# Minibinder design against a ribonuclease P protein

The target was the ribonuclease P protein component from Flavobacteriaceae.

Target sequence: MKYSLKNEEKLKSKILIGELFEKGKSLSKFPLRLVYLKSEHSSNYPIKVAFSAPKRRFKKAVDRNRIKRLMREAYRKNKHILYSNIEEKHIIMFTYLDENELKYVEIEEKLILLLKRLSDKIKSCQHEES

Starting binder: NEEERKAAEFPHMMKLMIKLIRAANAGDKKTFKKYAEIISLILDYFEDEPDPDVKFLQGLLNYVLANQ

Predicted complex (target, then binder):
């Protein structure tokens, strides 16, 4: 498959995730939330990404793992939307904030919309500083 | 280095805990709420991983919250 997600693209650091929660900005498209923060992380990839399905929304681990897998698959297929326009490294997290699990196609549509909005936000900031 | 990054995580979490405890001792409710939320979000995110440090930090957070 052309659309791989390498280990170095995955956000795993408690330090970076803590900074993301403390300092990150958010975009929402129900039931998805995208939090993002400019970060000089150590990876050669422009983005480190994490996926969250909170326990208070999904009581069973199998359900949490499935929803995370669906978001990860949608991101893997569509991350090119961000990669083509990003000049500075970022860390990001997608969170699923509803108990009702949407079909993959609906999750992918909402995730694509968030990626496009984030891409526009990043381009605006990069132009403003230059 | 992955080993150095992982080794730095527990001291970082303890720094956040110290900020929480200092806010509690100072009666600074706004700062206390801020760091309680941040620490809770981090620990919730890692809840499904078998990490004894996460379990210890969760216990410590619960103790601090119960004594407010």
């Amino acid at each position: 498959m052309k659309y791989s997600l390498k280990n170095e693209e995955k956000l795993k650091s408690k330090i970076l995730i803590g900074e993301l929660f403390e300092k990150g900005k958010s975009l929402s498209k129900f039931p998805l939330r995208l939090v993002y923060l400019k970060s000089e992380h150590s990876s050669n990839y422009p983005i480190k990404v994490a996926f969250s399905a909170p326990k208070r929304r999904f009581k069973k681990a199998v359900d949490r793992n499935r929803i995370k897998r669906l978001m990860r698959e949608a991101y893997r297929k569509n991350k090119h939307i961000l990669y083509s326009n990003i000049e500075e490294k970022h860390i990001i997290m997608f969170t699923y904030l509803d108990e009702n699990e949407l079909k993959y196609v609906e999750i992918e549509e909402k995730l694509i919309l968030l990626l496009k909005r984030l891409s526009d936000k990043i381009k605006s900031c990069q132009h403003e500083e230059s | 280095n992955e080993e150095e990054r992982k080794a730095a995580e527990f001291p970082h979490m303890m720094k956040l805990m110290i900020k929480l405890i200092r806010a509690a001792n100072a009666g600074d409710k706004k700062t206390f709420k801020k760091y309680a939320e941040i620490i809770s979000l981090i620990l919730d995110y890692f809840e499904d991983e078998p990490d004894p440090d996460v379990k210890f930090l969760q216990g410590l957070l619960n103790y601090v919250l119960a004594n407010q």

All structures were computed, and each change in binding reflects how a structure prediction model rated the variant's interface, not a measurement.

## Trial 1: L41Q and P50D

L41, in the binder's second helix, rested against target F21, while loop residue P50 had no regular partner on the target. With both replaced, predicted binding was improved, and this variant became the parent sequence. Q41 still touched F21, D50 stayed clear of the target, and binder Y35 now leaned on target E22. Neither replacement could be credited alone.

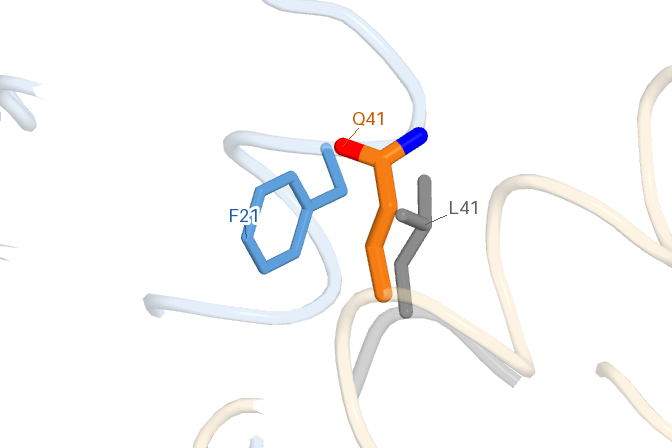
L41Q beside target F21, with the old side chain gray, the new one orange and target residues blue. Only one of the repeated predictions is pictured each time, with dashes for its possible hydrogen bonds; some don't hold up in repeat predictions, and the text doesn't count them.

## Trial 2: E9Y and Q41K

E9, in the binder's first helix, formed a salt bridge with target K14, hydrogen-bonded to its backbone and touched I15. Q41 lay against target F21. Predicted affinity fell sharply, and the model could not place the variant reliably. Removing an acid and adding a lysine may both have been unfavorable against this lysine-rich target.

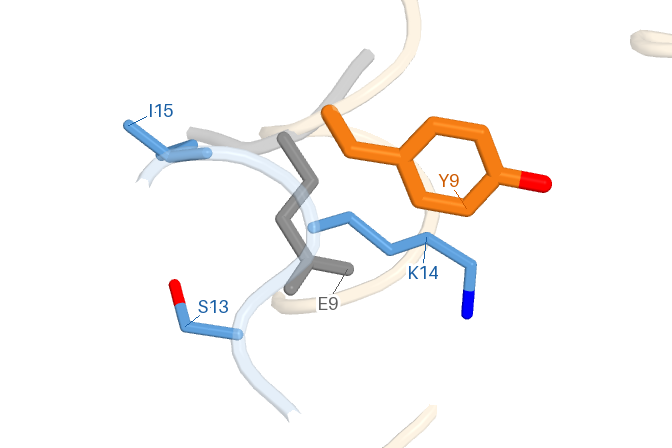
E9Y with target S13, K14 and I15.

## Trial 3: K19I and Q41V

K19, in the binder's first helix, paired with target E22, and Q41 contacted target F21. Predicted binding was essentially unchanged, so the parent sequence stayed. I19 made no lasting contact, while V41 reached both F21 and M93, and binder I42 traded target G18 and F21 for K14. Either the salt bridge mattered little or the new contacts offset its loss.

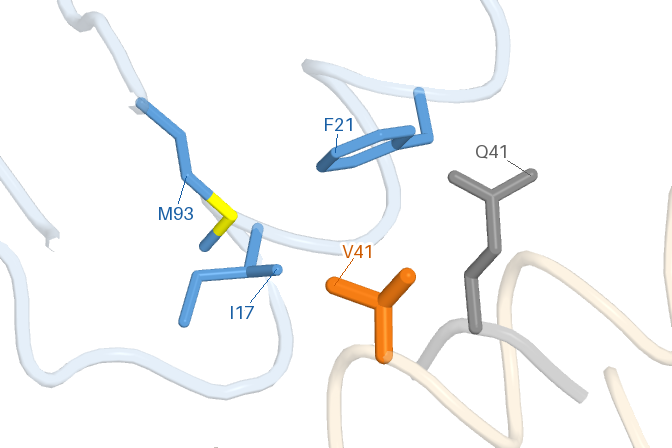
Q41V with target I17, F21 and M93.

## Trial 4: Q41P

Binder Q41, the neighbor of target F21, was replaced alone. The variant ranked lower and was dropped. P41 still met F21, but binder K19 and Y35 lost their contacts with target E22. Proline cannot donate a backbone hydrogen bond, so it probably disturbed the second helix.

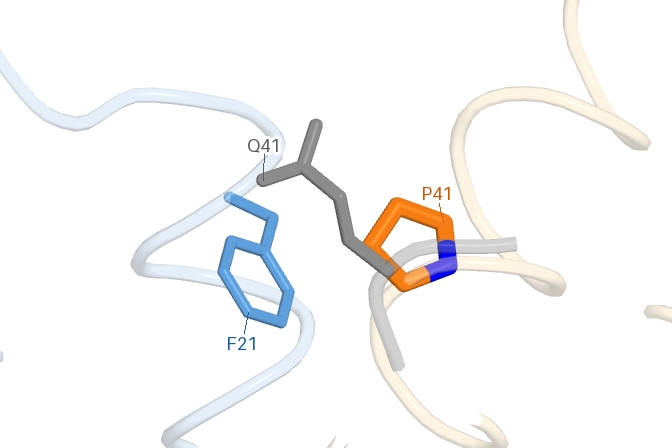
Q41P next to target F21.

## Trial 5: E9W and I42T

Binder E9 engaged target K14 and I15, and I42, in the second helix, covered target G18 and F21. The pair brought a predicted loss and was not kept. W9 preserved the backbone hydrogen bond and both neighbors but could not form the salt bridge. The smaller, more polar T42 touched only F21. Either the missing charge or the thinner packing could have been responsible.

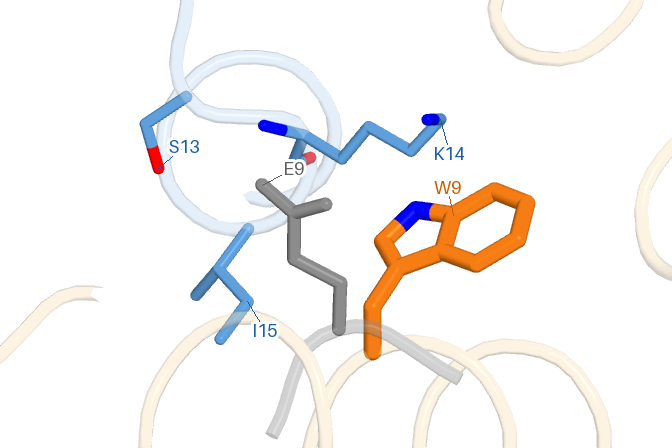
E9W with target S13, K14 and I15.

## Trial 6: Y45R and E47I

Y45, in the binder's second helix, nestled among target I17, A50, S52 and M93, while nearby E47 formed a salt bridge with target K55. Predicted binding was greatly reduced, and no dependable arrangement of the complex emerged. A charged arginine in that largely nonpolar patch was a plausible cause, although Y45R was never tested alone.

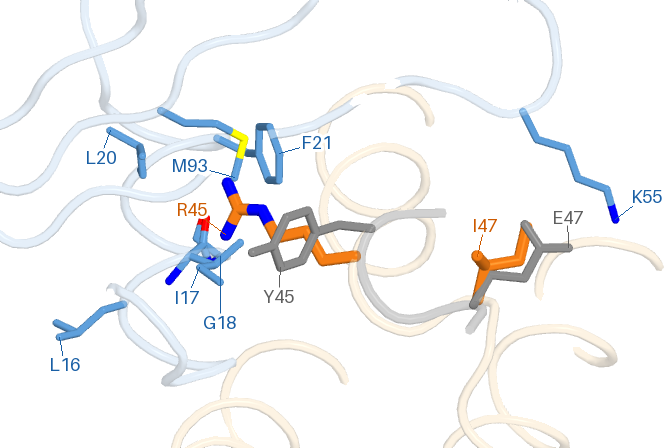
Y45R and E47I laid onto the parent's pose, near target I17, F21, K55 and M93.

## Trial 7: E9Y

This time binder E9, with its salt bridge and backbone hydrogen bond to target K14, was the only residue replaced. Predicted affinity fell, and the parent sequence was retained. Y9 lay against K14 but lost both polar interactions and the contact with I15, which likely explained the decline. The steeper fall in trial 2 suggested that Q41K had added a cost of its own.

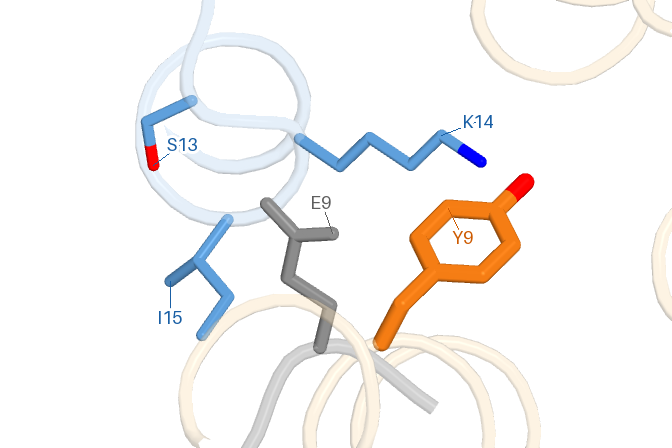
The single replacement E9Y beside target S13, K14 and I15.

## Trial 8: H12K and I38R

H12, in the binder's first helix, touched target I15, and I38, in the second, sat against target F21 and E22. The variant ranked far lower, with its position on the target left uncertain. Two long, positive side chains may have fitted poorly at these packing sites on an already basic protein, but their effects could not be separated.

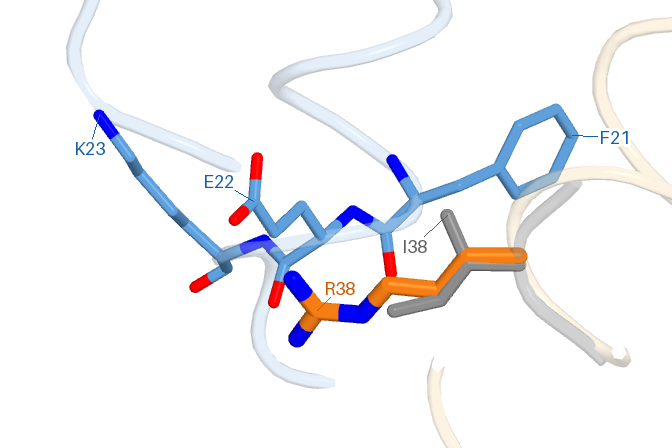
I38R superimposed on the parent's pose, near target F21, E22 and K23.

## Trial 9: H12Y and I42V

Binder H12 reached only target I15, while I42 contacted target G18 and F21. The result was a large predicted gain and a new parent sequence. Y12 spread across target K14, I15 and G18 and hydrogen-bonded to the backbone of E19. V42 met K14, I17 and F21.

Glycine leaves room on a helix surface, and the tyrosine ring may have filled the space over G18 as the smaller valine withdrew from it. The two replacements shared the credit, since neither was tried alone.

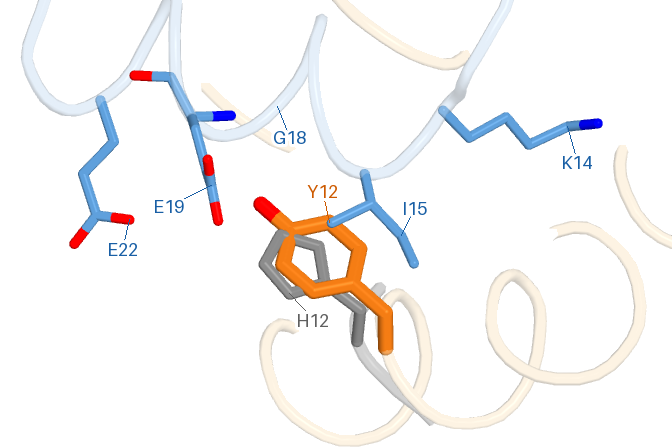
H12Y with target K14, I15, G18, E19 and E22.

## Trial 10: E47A

E47, at the end of the binder's second helix, formed a salt bridge with target K55. With alanine there, predicted affinity rose, and the replacement joined the parent sequence. A47 only grazed K55, so the contacts did not explain the gain. Exposed salt bridges often contribute little, and alanine's preference for helices may have helped.

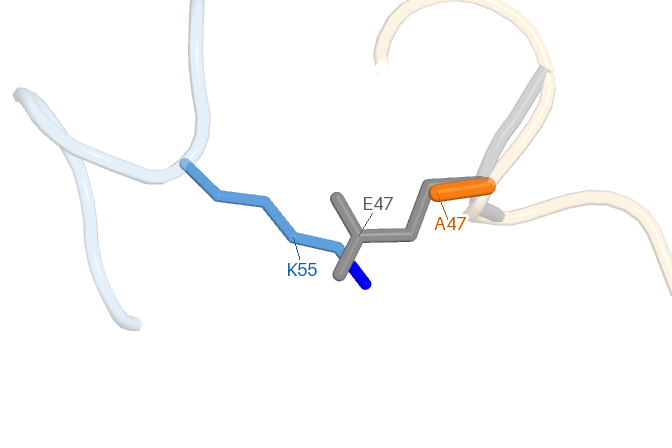
E47A beside target K55.

## Trial 11: K30E

K30, early in the binder's second helix, had no consistent contact with the target. Reversing its charge left predicted binding about the same, and the replacement was not adopted. E30 also stayed away from the target, suggesting that extra negative charge offered little at this distance.

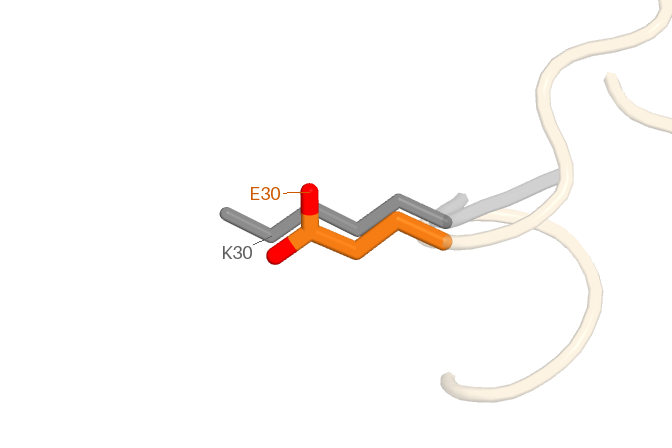
K30E, with no target residue close enough to be drawn.

## Trial 12: E9M

In the parent sequence, E9 still held target K14 through charge and a backbone hydrogen bond, and also touched I15. Methionine produced a large predicted loss and was discarded. M9 merely rested on K14, and new contacts from binder Y12 to target G18, E19 and E22 did not compensate. As with tyrosine, the missing polar interactions were the likely cause.

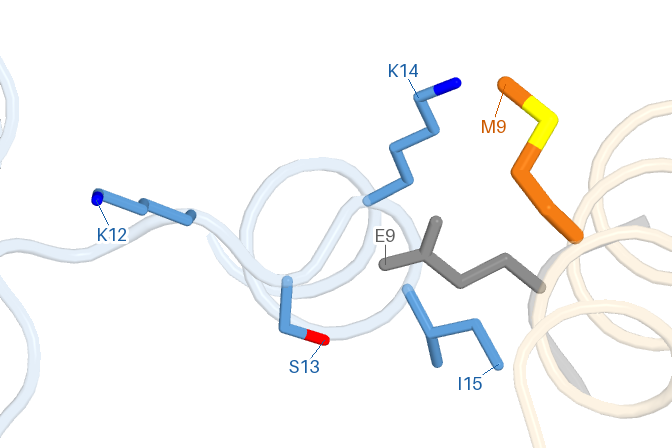
E9M with target K12, S13, K14 and I15.

## Trial 13: E9D and Q41D

Binder E9 contacted target K14 and I15, and Q41 contacted target F21. With aspartate at both positions, the variant ranked far below the parent sequence, which stayed. D9 kept the salt bridge and backbone hydrogen bond but no longer reached I15, while D41 remained against F21. The shorter reach at position 9, a charge beside an aromatic ring, or aspartate's poor fit in helices could each have contributed.

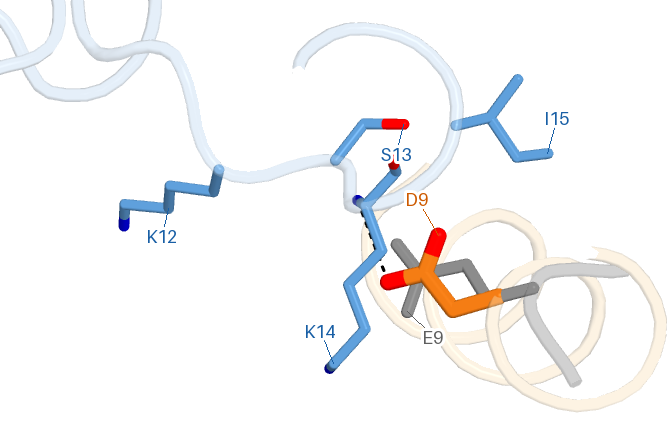
E9D with target K12, S13, K14 and I15.

## Trial 14: F46V

F46, in the binder's second helix, lay across target K14 and I17. Predicted affinity dropped steeply with valine, so phenylalanine was kept. V46 touched only K14, and the binder's loop lost two salt bridges, D48 to target R64 and D51 to target K14. The ring probably both covered I17 and helped position that loop.

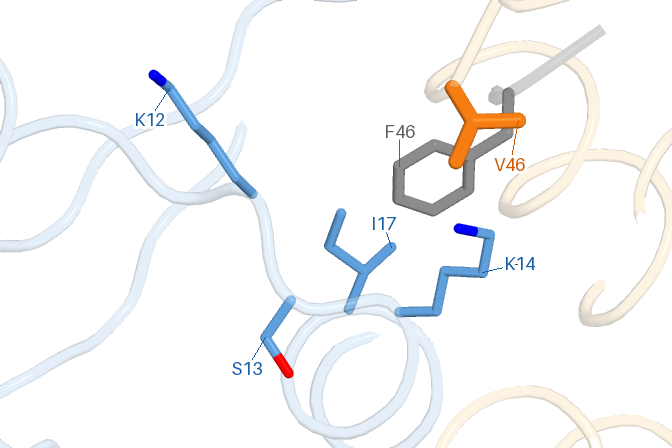
F46V with target K12, S13, K14 and I17.

## Trial 15: K34F

K34, in the binder's second helix, made a salt bridge with target E22. Phenylalanine left predicted binding effectively unchanged and was not carried forward. F34 lay against E22 instead, so this site apparently accepted packing about as readily as charge pairing.

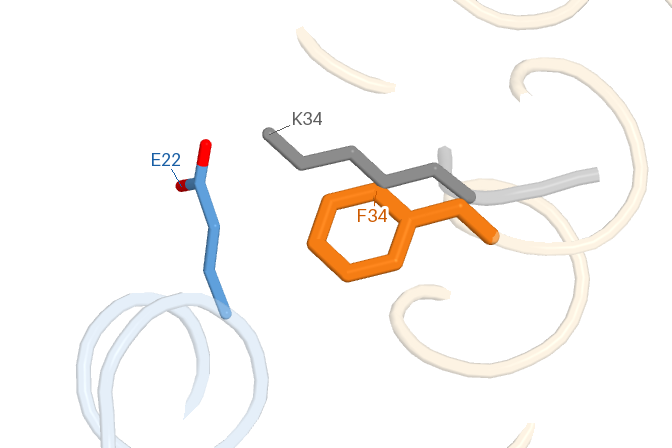
K34F next to target E22.

## Trial 16: A8N

A8, in the binder's first helix, only brushed target I15. The variant ranked level with the parent sequence, which remained in place. N8 made similarly faint contact, as might be expected at the rim of an interface.

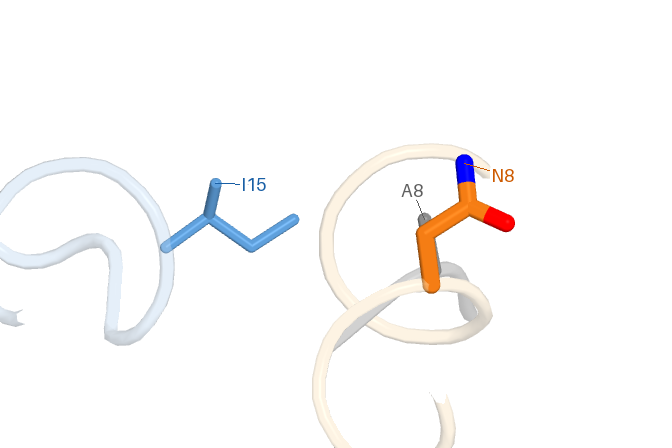
A8N beside target I15.

## Trial 17: R5K and Q41L

R5, near the start of the binder's first helix, scarcely reached target I15, while Q41 sat against target F21. There was no clear predicted gain or loss, and neither replacement was kept. K5 hydrogen-bonded to target S42, and L41 maintained the F21 contact. Restoring the original leucine at no evident cost hinted that P50D had mattered in trial 1, although R5K complicated the comparison.

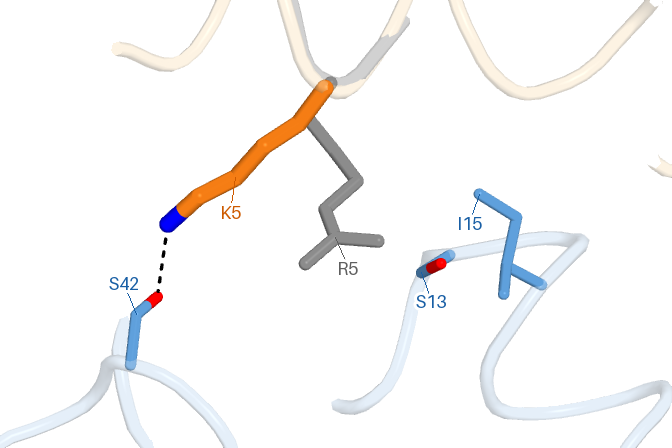
R5K with target S13, I15 and S42.

## Trial 18: R5K and Q41I

The same binder residues, R5 at the edge of target I15 and Q41 on target F21, were replaced again. Predicted affinity held steady, leaving the parent sequence as it was. K5 again bonded to target S42, and I41 touched F21, while binder V42 lost that contact. Position 41 seemed to tolerate several uncharged side chains.

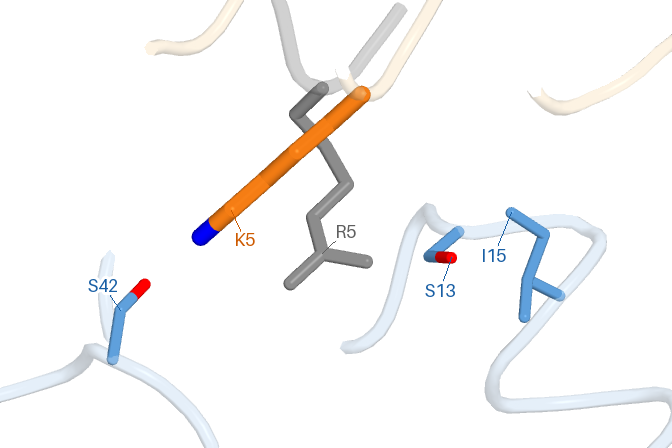
R5K in the Q41I variant, with target S13, I15 and S42.

## Trial 19: F46W and D48Q

Binder F46 contacted target K14 and I17, and loop residue D48 formed salt bridges with target K55 and R64. Predicted binding was sharply reduced, and the variant was set aside. W46 touched only K14, binder V42 also lost I17, and Q48 gave up both salt bridges for a glancing contact with target K68. An oversized ring, the lost charge, or both may have been responsible.

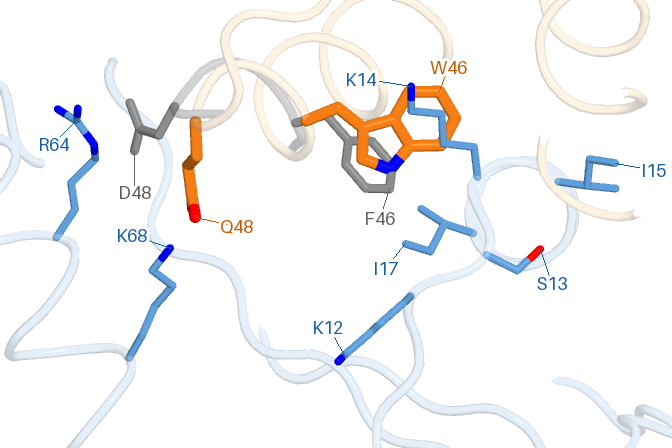
F46W and D48Q with target residues including K14, I17, R64 and K68.

## The final design

The best design came from trial 10 and carried H12Y, L41Q, I42V, E47A and P50D. It ranked far above the starting binder, and its interface was predicted with confidence.

Final binder: NEEERKAAEFPYMMKLMIKLIRAANAGDKKTFKKYAEIISQVLDYFADEDDPDVKFLQGLLNYVLANQ

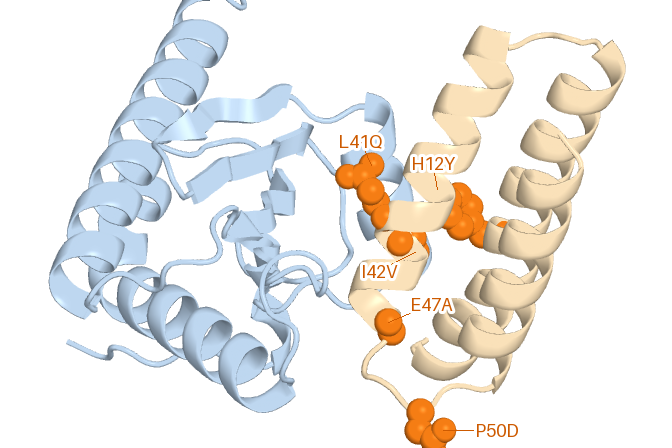
The final complex, with the target pale blue, the binder pale orange and side chains that differ from the start as orange spheres.

## What this target wants from a binder

The predictions favored a nonpolar center flanked by well-placed acids. Binder F46 covered target K14 and I17, where valine served much worse, and Y45 sat among target I17, A50, S52 and M93. The pairing of Y12 with V42 was favored along the target helix from K14 to F21, with I38 lying against F21 and E22.

Among the acids, glutamate at binder position 9 had the strongest support, combining a salt bridge and backbone hydrogen bond to target K14 with contact to I15. Every variant that replaced it ranked lower. Binder D48 paired with target K55 and R64, and D51 with K14, though neither was tested alone. Not every salt bridge was needed, since alanine was preferred at binder position 47 and phenylalanine was tolerated at 34.

Binder positions 5, 8 and 30 appeared permissive, and position 41 accepted glutamine or an aliphatic side chain. The predictions argued against proline at 41, an uncharged residue at 9 and a small one at 46. From paired replacements only, they also cautioned against charges at the packing positions 12, 38, 41 and 45, and against combining tryptophan at 46 with loss of the acid at 48.